# Designing an antibody against PemK

A lysine projects from a loop of the target, the growth inhibitor PemK from Rickettsieae, and meets the CDR-H3 loop of an antibody Fv. All structures and binding effects described here are computed predictions, not laboratory measurements.

Target: MDKIEIKKGDIVVCVLSGDYGKPRPAVVIQSNSLNKTLASILVCPITTYLINTAIYRLLLTPTELNGLKSQSCIMVDKINAISIDKIDTKIGKLSFDEIIELNKALKYCQDLD

Starting design: VH: QVQLVQSGAEVKKPGASVKVSCKGSGYIFRYSAIHWVRQAPGQRLEWIGEIIPFNGTTYYNQKFKGRVTLTVDISASTAYMELSSLRSEDTAVYYCARIPDYDSDINGFDVWGQGTLVTVSS VL: DVVMTQSPLSLPVTPGEPASISCRSSQSLLNIYDIYALNWYLQKPGQSPQLLIYGASIRASGVPDRFSGSGSGTDFTLKISRVEAEDVGVYYCMQNLSGSATFGQGTKVEIK

Here is the predicted structure of the unmutated complex.
């Protein structure tokens, strides 16, 4: 079976722990240099539940590039390491500007620089 | 239009097995979990289990574990529930229901089958 | 094991009156997404259940705005601002926090 090539900023459909098995979109945050050597991929979930207006809920507007169908947000505070077999497909990727904002939010949530 | 259509009513003797089918249409079957729920006459809804079609993962209510088997045929867009060692207490209407795919924020059962009456009598 | 307790179990109403149904869980229903895994269903006589509310407070598509859900932690409420004749049936709360689902006992709403 062919492996899906996964890069930082990709949006994938995957199953996360504690989610009663519902497949959900998530953004890959793992360094591309690690993708070939690690058995797991770091991701942040994407949700359409928008009642929280916190810095750790990064808003995403649907675009053709990101492949989302509804106004969503990245749950930047919910970093998960998942096995590659929990990923079914790639549906899109973040734009350059969205990656810049993602990196800012990740730094904030982890108290980095 | 999203639909779940179940197989017809069944009459079974105690100790037999029953297999109920649930055919989905109008949506991408692979990504919607299928749940099974039953309702004995005059009783509350009771969850039986869940199957996730794209990877075949199952979760079972412990009450039924060992007697129930959930399967899917993705190419036919059909889920199956098989319940073995039937007892008179298993007389109920059996429903299938779905959770929508990843394009929706709904985490509840938004579409239900019409129900299948299974009667267990000697 | 999450236990779901509804009250009242029977609720006779006059059309046009408000109705309120309570649901209590044996543990917090806050999931990993910070959403309450609490749903409300209506089963009209002779029909399959239909989803009214998910996430404790979000109306499903096509559900009239006279239905509203609220609550947090372990205590949840479904309100019908003005009951109509078509609203009769049995109302169930359900939790689906992780790996299983549990229904409340049901609340029978009837016109009297």
């Amino acid at each position: 079976m062919d492996k899906i090539e996964i890069k930082k900023g990709d949006i994938v459909v995957c199953v996360l722990s504690g989610d009663y098995g519902k497949p959900r979109p998530a953004v890959v945050i793992q360094s591309n240099s690690l993708n070939k050597t690690l058995a797991s991929i770091l991701v942040c979930p994407i949700t359409t539940y928008l009642i929280n207006t916190a810095i750790y809920r990064l808003l995403l507007t649907p675009t053709e590039l990101n492949g989302l169908k509804s106004q969503s947000c990245i749950m930047v505070d919910k970093i998960n390491a998942i096995s590659i077999d929990k990923i079914d497909t790639k549906i899109g990727k973040l734009s350059f500007d969205e990656i810049i904002e993602l990196n800012k939010a990740l730094k904030y949530c982890q108290d980095l620089d | 239009q999203v639909q779940l259509v179940q197989s017809g009513a069944e009459v079974k003797k105690p100790g037999a097995s029953v297999k109920v089918s649930c055919k989905g249409s109008g949506y991408i079957f692979r990504y919607s979990a299928i749940h099974w729920v039953r309702q004995a006459p005059g009783q509350r809804l009771e969850w039986i289990g869940e199957i996730i079609p794209f990877n075949g993962t199952t979760y079972y209510n412990q009450k039924f574990k060992g007697r129930v088997t959930l399967t899917v045929d993705i190419s036919a867009s059909t889920a199956y529930m098989e319940l073995s060692s039937l007892r008179s207490e298993d007389t109920a209407v059996y429903y299938c229901a779905r959770i929508p795919d990843y394009d929706s924020d709904i985490n509840g059962f938004d579409v239900w089958g019409q129900g299948t009456l299974v009667t267990v009598s000697s | 094991d999450v236990v779901m307790t509804q009250s009242p179990l029977s609720l006779p109403v006059t059309p046009g009156e408000p109705a309120s149904i309570s649901c209590r869980s044996s543990q917090s229903l806050l999931n990993i997404y910070d959403i309450y895994a609490l749903n409300w269903y209506l089963q009209k006589p002779g029909q399959s259940p239909q989803l009214l509310i998910y996430g404790a407070s979000i109306r499903a598509s096509g559900v009239p705005d006279r239905f509203s859900g609220s609550g947090s932690g372990t205590d949840f409420t479904l309100k019908i601002s003005r009951v109509e004749a078509e609203d009769v049936g049995v109302y169930y709360c359900m939790q689906n926090l992780s790996g299983s689902a549990t229904f409340g006992q049901g609340t029978k709403v009837e016109i009297k």

Numbering is sequential along each chain, and heavy and light denote the antibody's chains. The lysine is target Lys22. Each mutant is compared with the working design, the best so far.

## Heavy phenylalanine 54 to leucine, light serine 98 to aspartate

Heavy Phe54 in CDR-H2 rests against target Val15, Pro23 and Asp88, while light Ser98 in CDR-L3 grazes target Tyr20. True or false: these mutations weaken predicted binding?

False; it barely shifts, and neither is kept. Leucine loses target Val15 but retains the other partners, suggesting that a smaller hydrophobic group is tolerated. The aspartate makes only glancing contact.

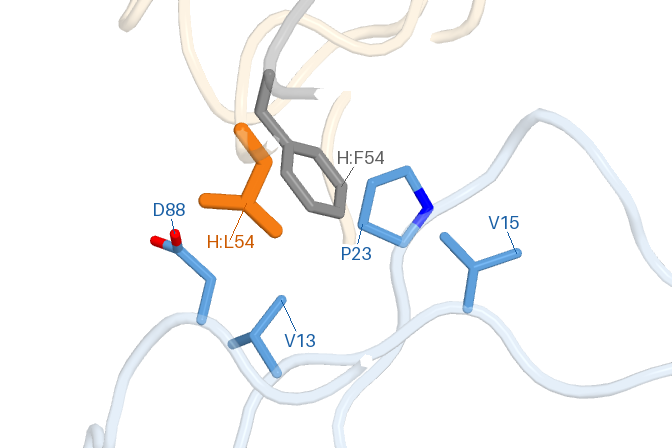
Heavy phenylalanine 54 (gray) to leucine (orange), with target Val15, Pro23 and Asp88 (blue). In every panel, a dashed line is a polar contact in that particular model; the description keeps to bonds found in a majority of the models.

## Heavy tyrosine 31 to phenylalanine and isoleucine 99 to leucine, light aspartate 34 to tyrosine

Heavy Tyr31 hydrogen-bonds to target Asp88, and heavy Ile99 touches target Tyr20 and Lys22. Light Asp34 in CDR-L1 forms salt bridges with target Arg57 and Lys78. How does this mutant compare?

It probably underperforms the working design. No reliable pose emerges, so blaming the lost hydroxyl or charge is only inference.

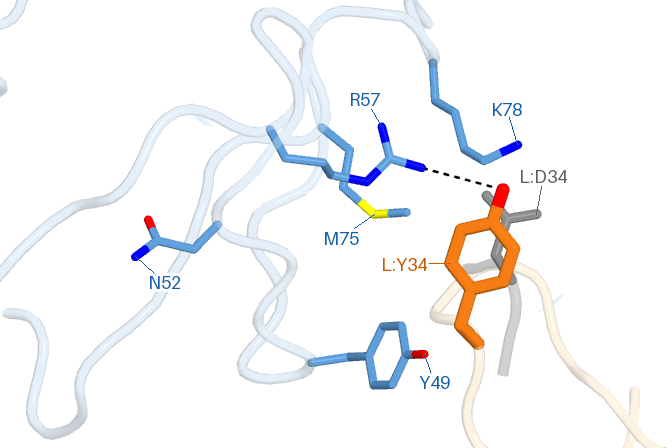
Light aspartate 34 to tyrosine, with target Arg57 and Lys78.

## Heavy arginine 30 to isoleucine and aspartate 105 to proline, light aspartate 34 to glycine

Heavy Arg30 in CDR-H1 pairs with target Asp88, heavy Asp105 brushes target Thr48, and light Asp34 holds its salt bridges. Would you expect these mutations to help?

No, they should greatly hinder engagement. The pose is uncertain, but removing charge pairs from both chains is a plausible cause.

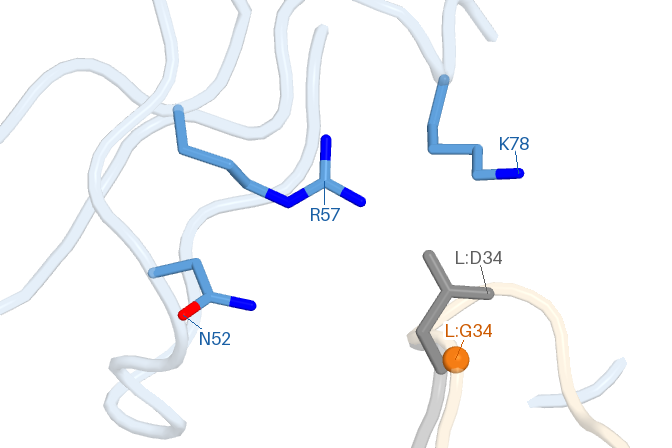
Light aspartate 34 to glycine, with target Asn52, Arg57 and Lys78.

## Heavy glutamate 50 to phenylalanine, light tyrosine 33 to proline and isoleucine 35 to tyrosine

Heavy Glu50 skims target Tyr20 and Gly21. Light Tyr33 lies against target Leu16, Asp19, Pro45 and Met75, and light Ile35 against target Tyr49. True or false: this mutant is predicted to bind more weakly?

True, by a wide margin, and it cannot be placed confidently. Proline may strip away aromatic packing and distort CDR-L1, though its effect is not isolated.

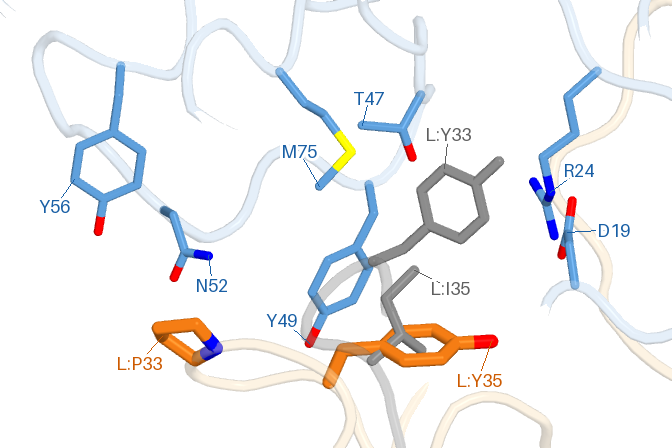
Light tyrosine 33 to proline and isoleucine 35 to tyrosine, overlaid on the earlier pose with target Tyr49 and Met75.

## Heavy glutamate 50 to methionine and isoleucine 52 to leucine, light aspartate 34 to leucine

Both heavy residues border target Gly21, while light Asp34 faces target Arg57 and Lys78. How would you rate this mutant?

It probably falls short of the working design, and its pose is unreliable. Replacing acids with hydrophobic groups may suit this site's basic residues poorly.

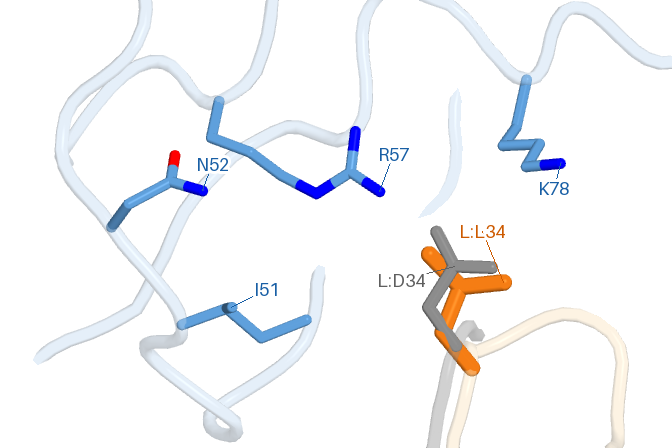
Light aspartate 34 to leucine, with target Arg57 and Lys78.

## Heavy isoleucine 99 to methionine and asparagine 107 to tryptophan, light isoleucine 58 to methionine

Both heavy residues touch target Tyr20, and light Ile58 in CDR-L2 meets target Tyr49. Should these substitutions improve engagement?

No, predicted engagement seems unaffected, and the working design stays. Heavy Met99 retains target Lys22 and heavy Trp107 reaches target Arg24, but light Met58 loses steady contact and light Asp34 releases target Lys78. Gains may offset losses.

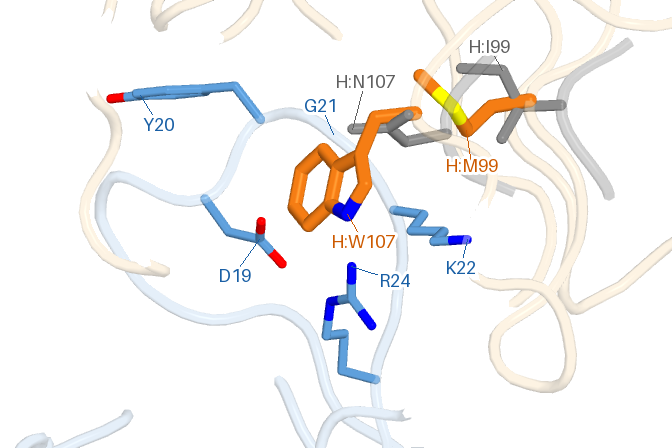
Heavy asparagine 107 to tryptophan and isoleucine 99 to methionine, with target Tyr20, Lys22 and Arg24.

## Heavy phenylalanine 54 to tyrosine and isoleucine 106 to threonine

Heavy Phe54 covers target Val15 and Pro23, and heavy Ile106 shares a backbone hydrogen bond with target Lys22. True or false: this pair weakens binding?

False, predicted binding becomes far stronger, and both mutations are carried forward. Tyrosine keeps that packing and adds hydrogen bonds to target Asp88 and the target's Val13 backbone, while threonine only grazes the lysine. The new bonds may help, but either mutation could be responsible.

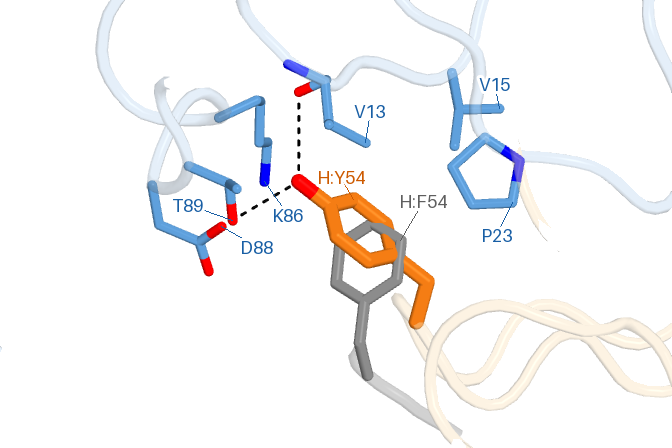
Heavy phenylalanine 54 to tyrosine, with target Val13, Val15, Pro23 and Asp88.

## Heavy serine 104 to glutamate, light serine 98 to aspartate

Heavy Ser104 now has a backbone hydrogen bond with target Lys22, and light Ser98 hydrogen-bonds to target Tyr20. How do acids compare here?

The mutant probably outperforms the working design, and replaces it. Aspartate keeps the tyrosine contact, glutamate merely brushes target Thr48, and heavy Asp103 gains a backbone hydrogen bond with target Ser70. Extra negative charge may suit the site, though neither new acid forms a salt bridge.

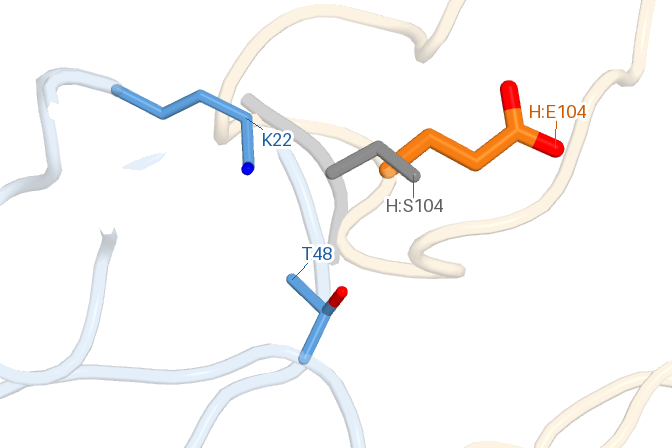
Heavy serine 104 to glutamate, with target Lys22 and Thr48.

## Heavy arginine 30 to glutamine, tyrosine 31 to phenylalanine and aspartate 105 to lysine

Heavy Arg30 pairs with target Asp88, and heavy Tyr31 makes only faint contacts. Heavy Asp105 now forms a salt bridge with target Arg24 and hydrogen bonds with target Thr47 and Thr48. Would you expect these changes to help?

No, they should hinder engagement severely. There is no dependable pose, but the lysine may repel target Arg24, and glutamine cannot form a salt bridge.

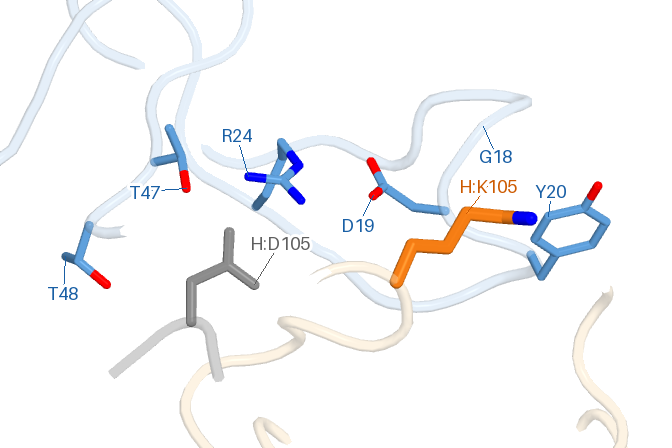
Heavy aspartate 105 to lysine, overlaid on the earlier pose with target Arg24, Thr47 and Thr48.

## Heavy alanine 33 to serine, isoleucine 34 to valine and tyrosine 54 to phenylalanine

Heavy Ala33 touches target Lys22, and heavy Ile34 has no steady partner. Heavy Tyr54 now simply rests on target Val15 and Pro23. True or false: this mutant is a weaker binder?

False, it is predicted to be stronger and becomes the working design. Serine stays against the lysine, valine remains out of contact, and phenylalanine adds packing against target Asp88. The tyrosine hydroxyl thus seems dispensable, though the contacts do not clearly explain the gain.

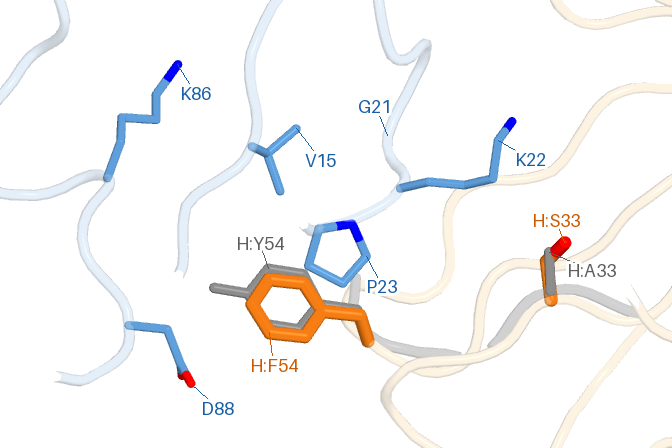
Heavy tyrosine 54 to phenylalanine and alanine 33 to serine, with target Val15, Lys22, Pro23 and Asp88.

## Heavy serine 33 to glycine and aspartate 105 to asparagine, light isoleucine 32 to lysine

Heavy Ser33 meets target Lys22, heavy Asp105 pairs with target Arg24, and light Ile32 shares a backbone hydrogen bond with target Lys78. How does this combination fare?

It probably underperforms. The new lysine gains a salt bridge with target Asp19, but glycine loses contact, and asparagine trades the aspartate's network for a hydrogen bond to that same target residue. The losses apparently dominate.

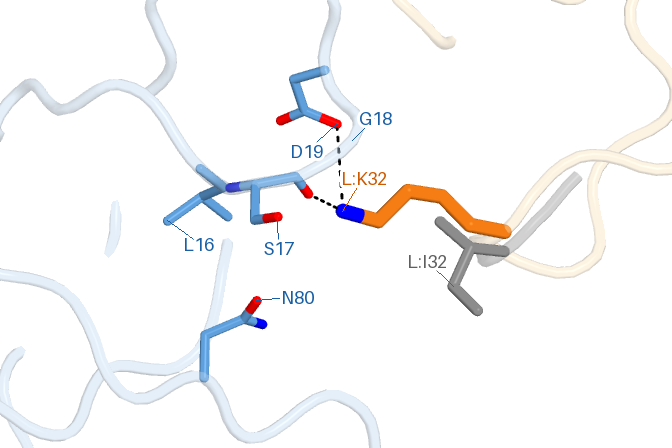
Light isoleucine 32 to lysine, with target Ser17, Gly18 and Asp19.

## Heavy phenylalanine 54 to leucine and asparagine 55 to glycine

Heavy Phe54 lies against target Val15, Pro23 and Asp88, and heavy Asn55 hydrogen-bonds to the backbone of target Gly21. Would smaller residues help?

No, engagement should suffer greatly. Leucine keeps the same partners, but glycine loses its contact, and heavy Glu50 loses a salt bridge with target Lys22. Since leucine is tolerated in an earlier background, glycine is the likelier cause.

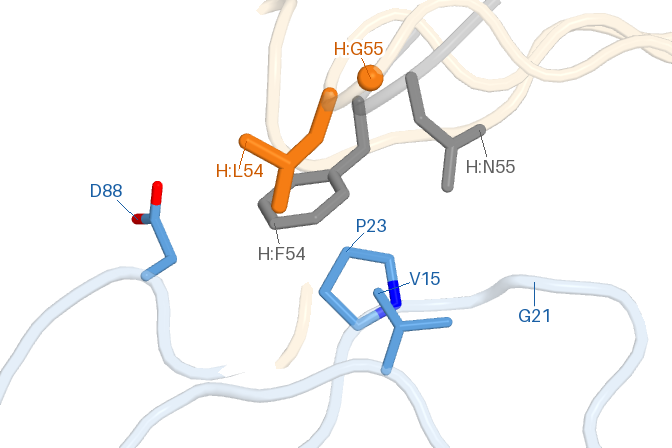
Heavy phenylalanine 54 to leucine and asparagine 55 to glycine, with target Gly21 and Pro23.

## Heavy isoleucine 28 to valine, light aspartate 34 to serine

Heavy Ile28 has no lasting target contact, whereas light Asp34 bridges target Arg57 and Lys78, close to the like-charged target Asp77. True or false: these mutations weaken binding?

True, predicted binding weakens. Valine also stays clear, and serine only skims the basic pair. The salt bridges seem worth more than any relief from repulsion.

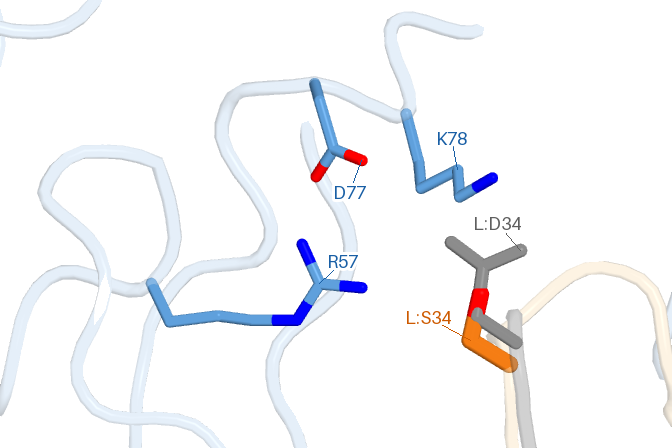
Light aspartate 34 to serine, with target Arg57, Asp77 and Lys78.

## Heavy isoleucine 52 to lysine and glutamate 104 to asparagine

Heavy Ile52 sits against target Gly21 and Lys22, and heavy Glu104 grazes target Thr48. How does this mutant measure up?

It probably trails the working design. Lysine hydrogen-bonds to the backbone of target Tyr20, and asparagine gains a backbone bond with target Lys22. However, heavy Glu50 loses its salt bridge and heavy Asn55 its hydrogen bond, perhaps because added positive charge unsettles the target's lysine.

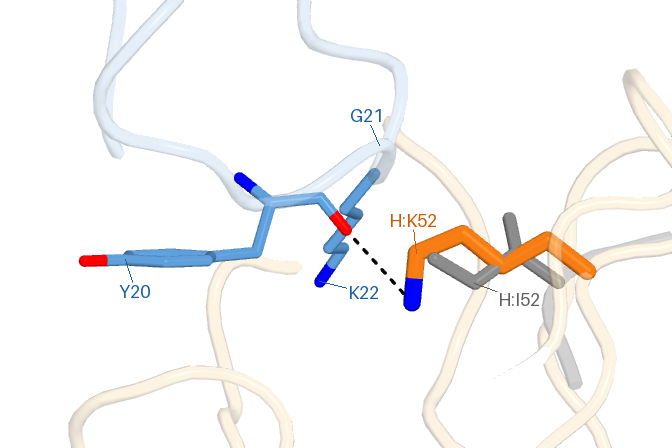
Heavy isoleucine 52 to lysine, with target Tyr20, Gly21 and Lys22.

## What PemK wants from a binder

The best design carries heavy alanine 33 to serine, isoleucine 34 to valine, serine 104 to glutamate and isoleucine 106 to threonine, plus light serine 98 to aspartate. It is predicted to bind far better than the start, with a confidently modelled interface.

Final design: VH: QVQLVQSGAEVKKPGASVKVSCKGSGYIFRYSSVHWVRQAPGQRLEWIGEIIPFNGTTYYNQKFKGRVTLTVDISASTAYMELSSLRSEDTAVYYCARIPDYDEDTNGFDVWGQGTLVTVSS VL: DVVMTQSPLSLPVTPGEPASISCRSSQSLLNIYDIYALNWYLQKPGQSPQLLIYGASIRASGVPDRFSGSGSGTDFTLKISRVEAEDVGVYYCMQNLDGSATFGQGTKVEIK

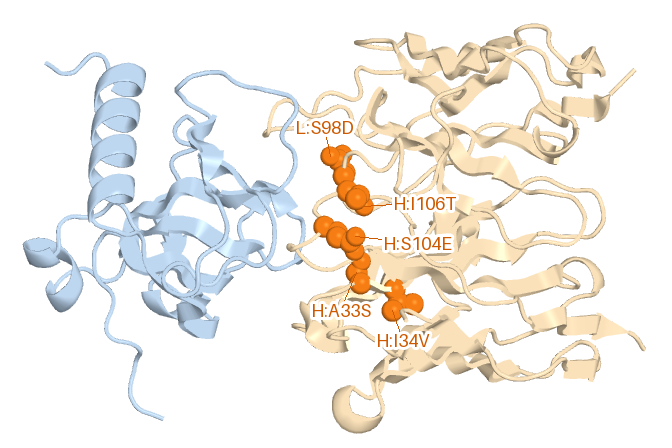
The final complex, with the target pale blue, the binder pale orange and changed side chains as orange spheres.

The predictions favor acids facing the target's basic residues: light Asp34 at target Arg57 and Lys78, heavy Asp105 at target Arg24, and heavy Glu50 at target Lys22. Heavy Arg30 supplies the reverse pairing with target Asp88.

They also favor aromatic packing, with light Tyr33 against target Pro45 and Met75, and phenylalanine or tyrosine at heavy 54 over target Val15 and Pro23. Around target Gly21 and Lys22, they prefer a small side chain at heavy 33, hydrophobic heavy Ile52 and hydrogen-bonding heavy Asn55.

They disfavor removing those charge pairs, or placing lysine at heavy 52 or 105, proline at light 33 or glycine at heavy 55. Because the mutations come in groups, each single-position preference remains an inference.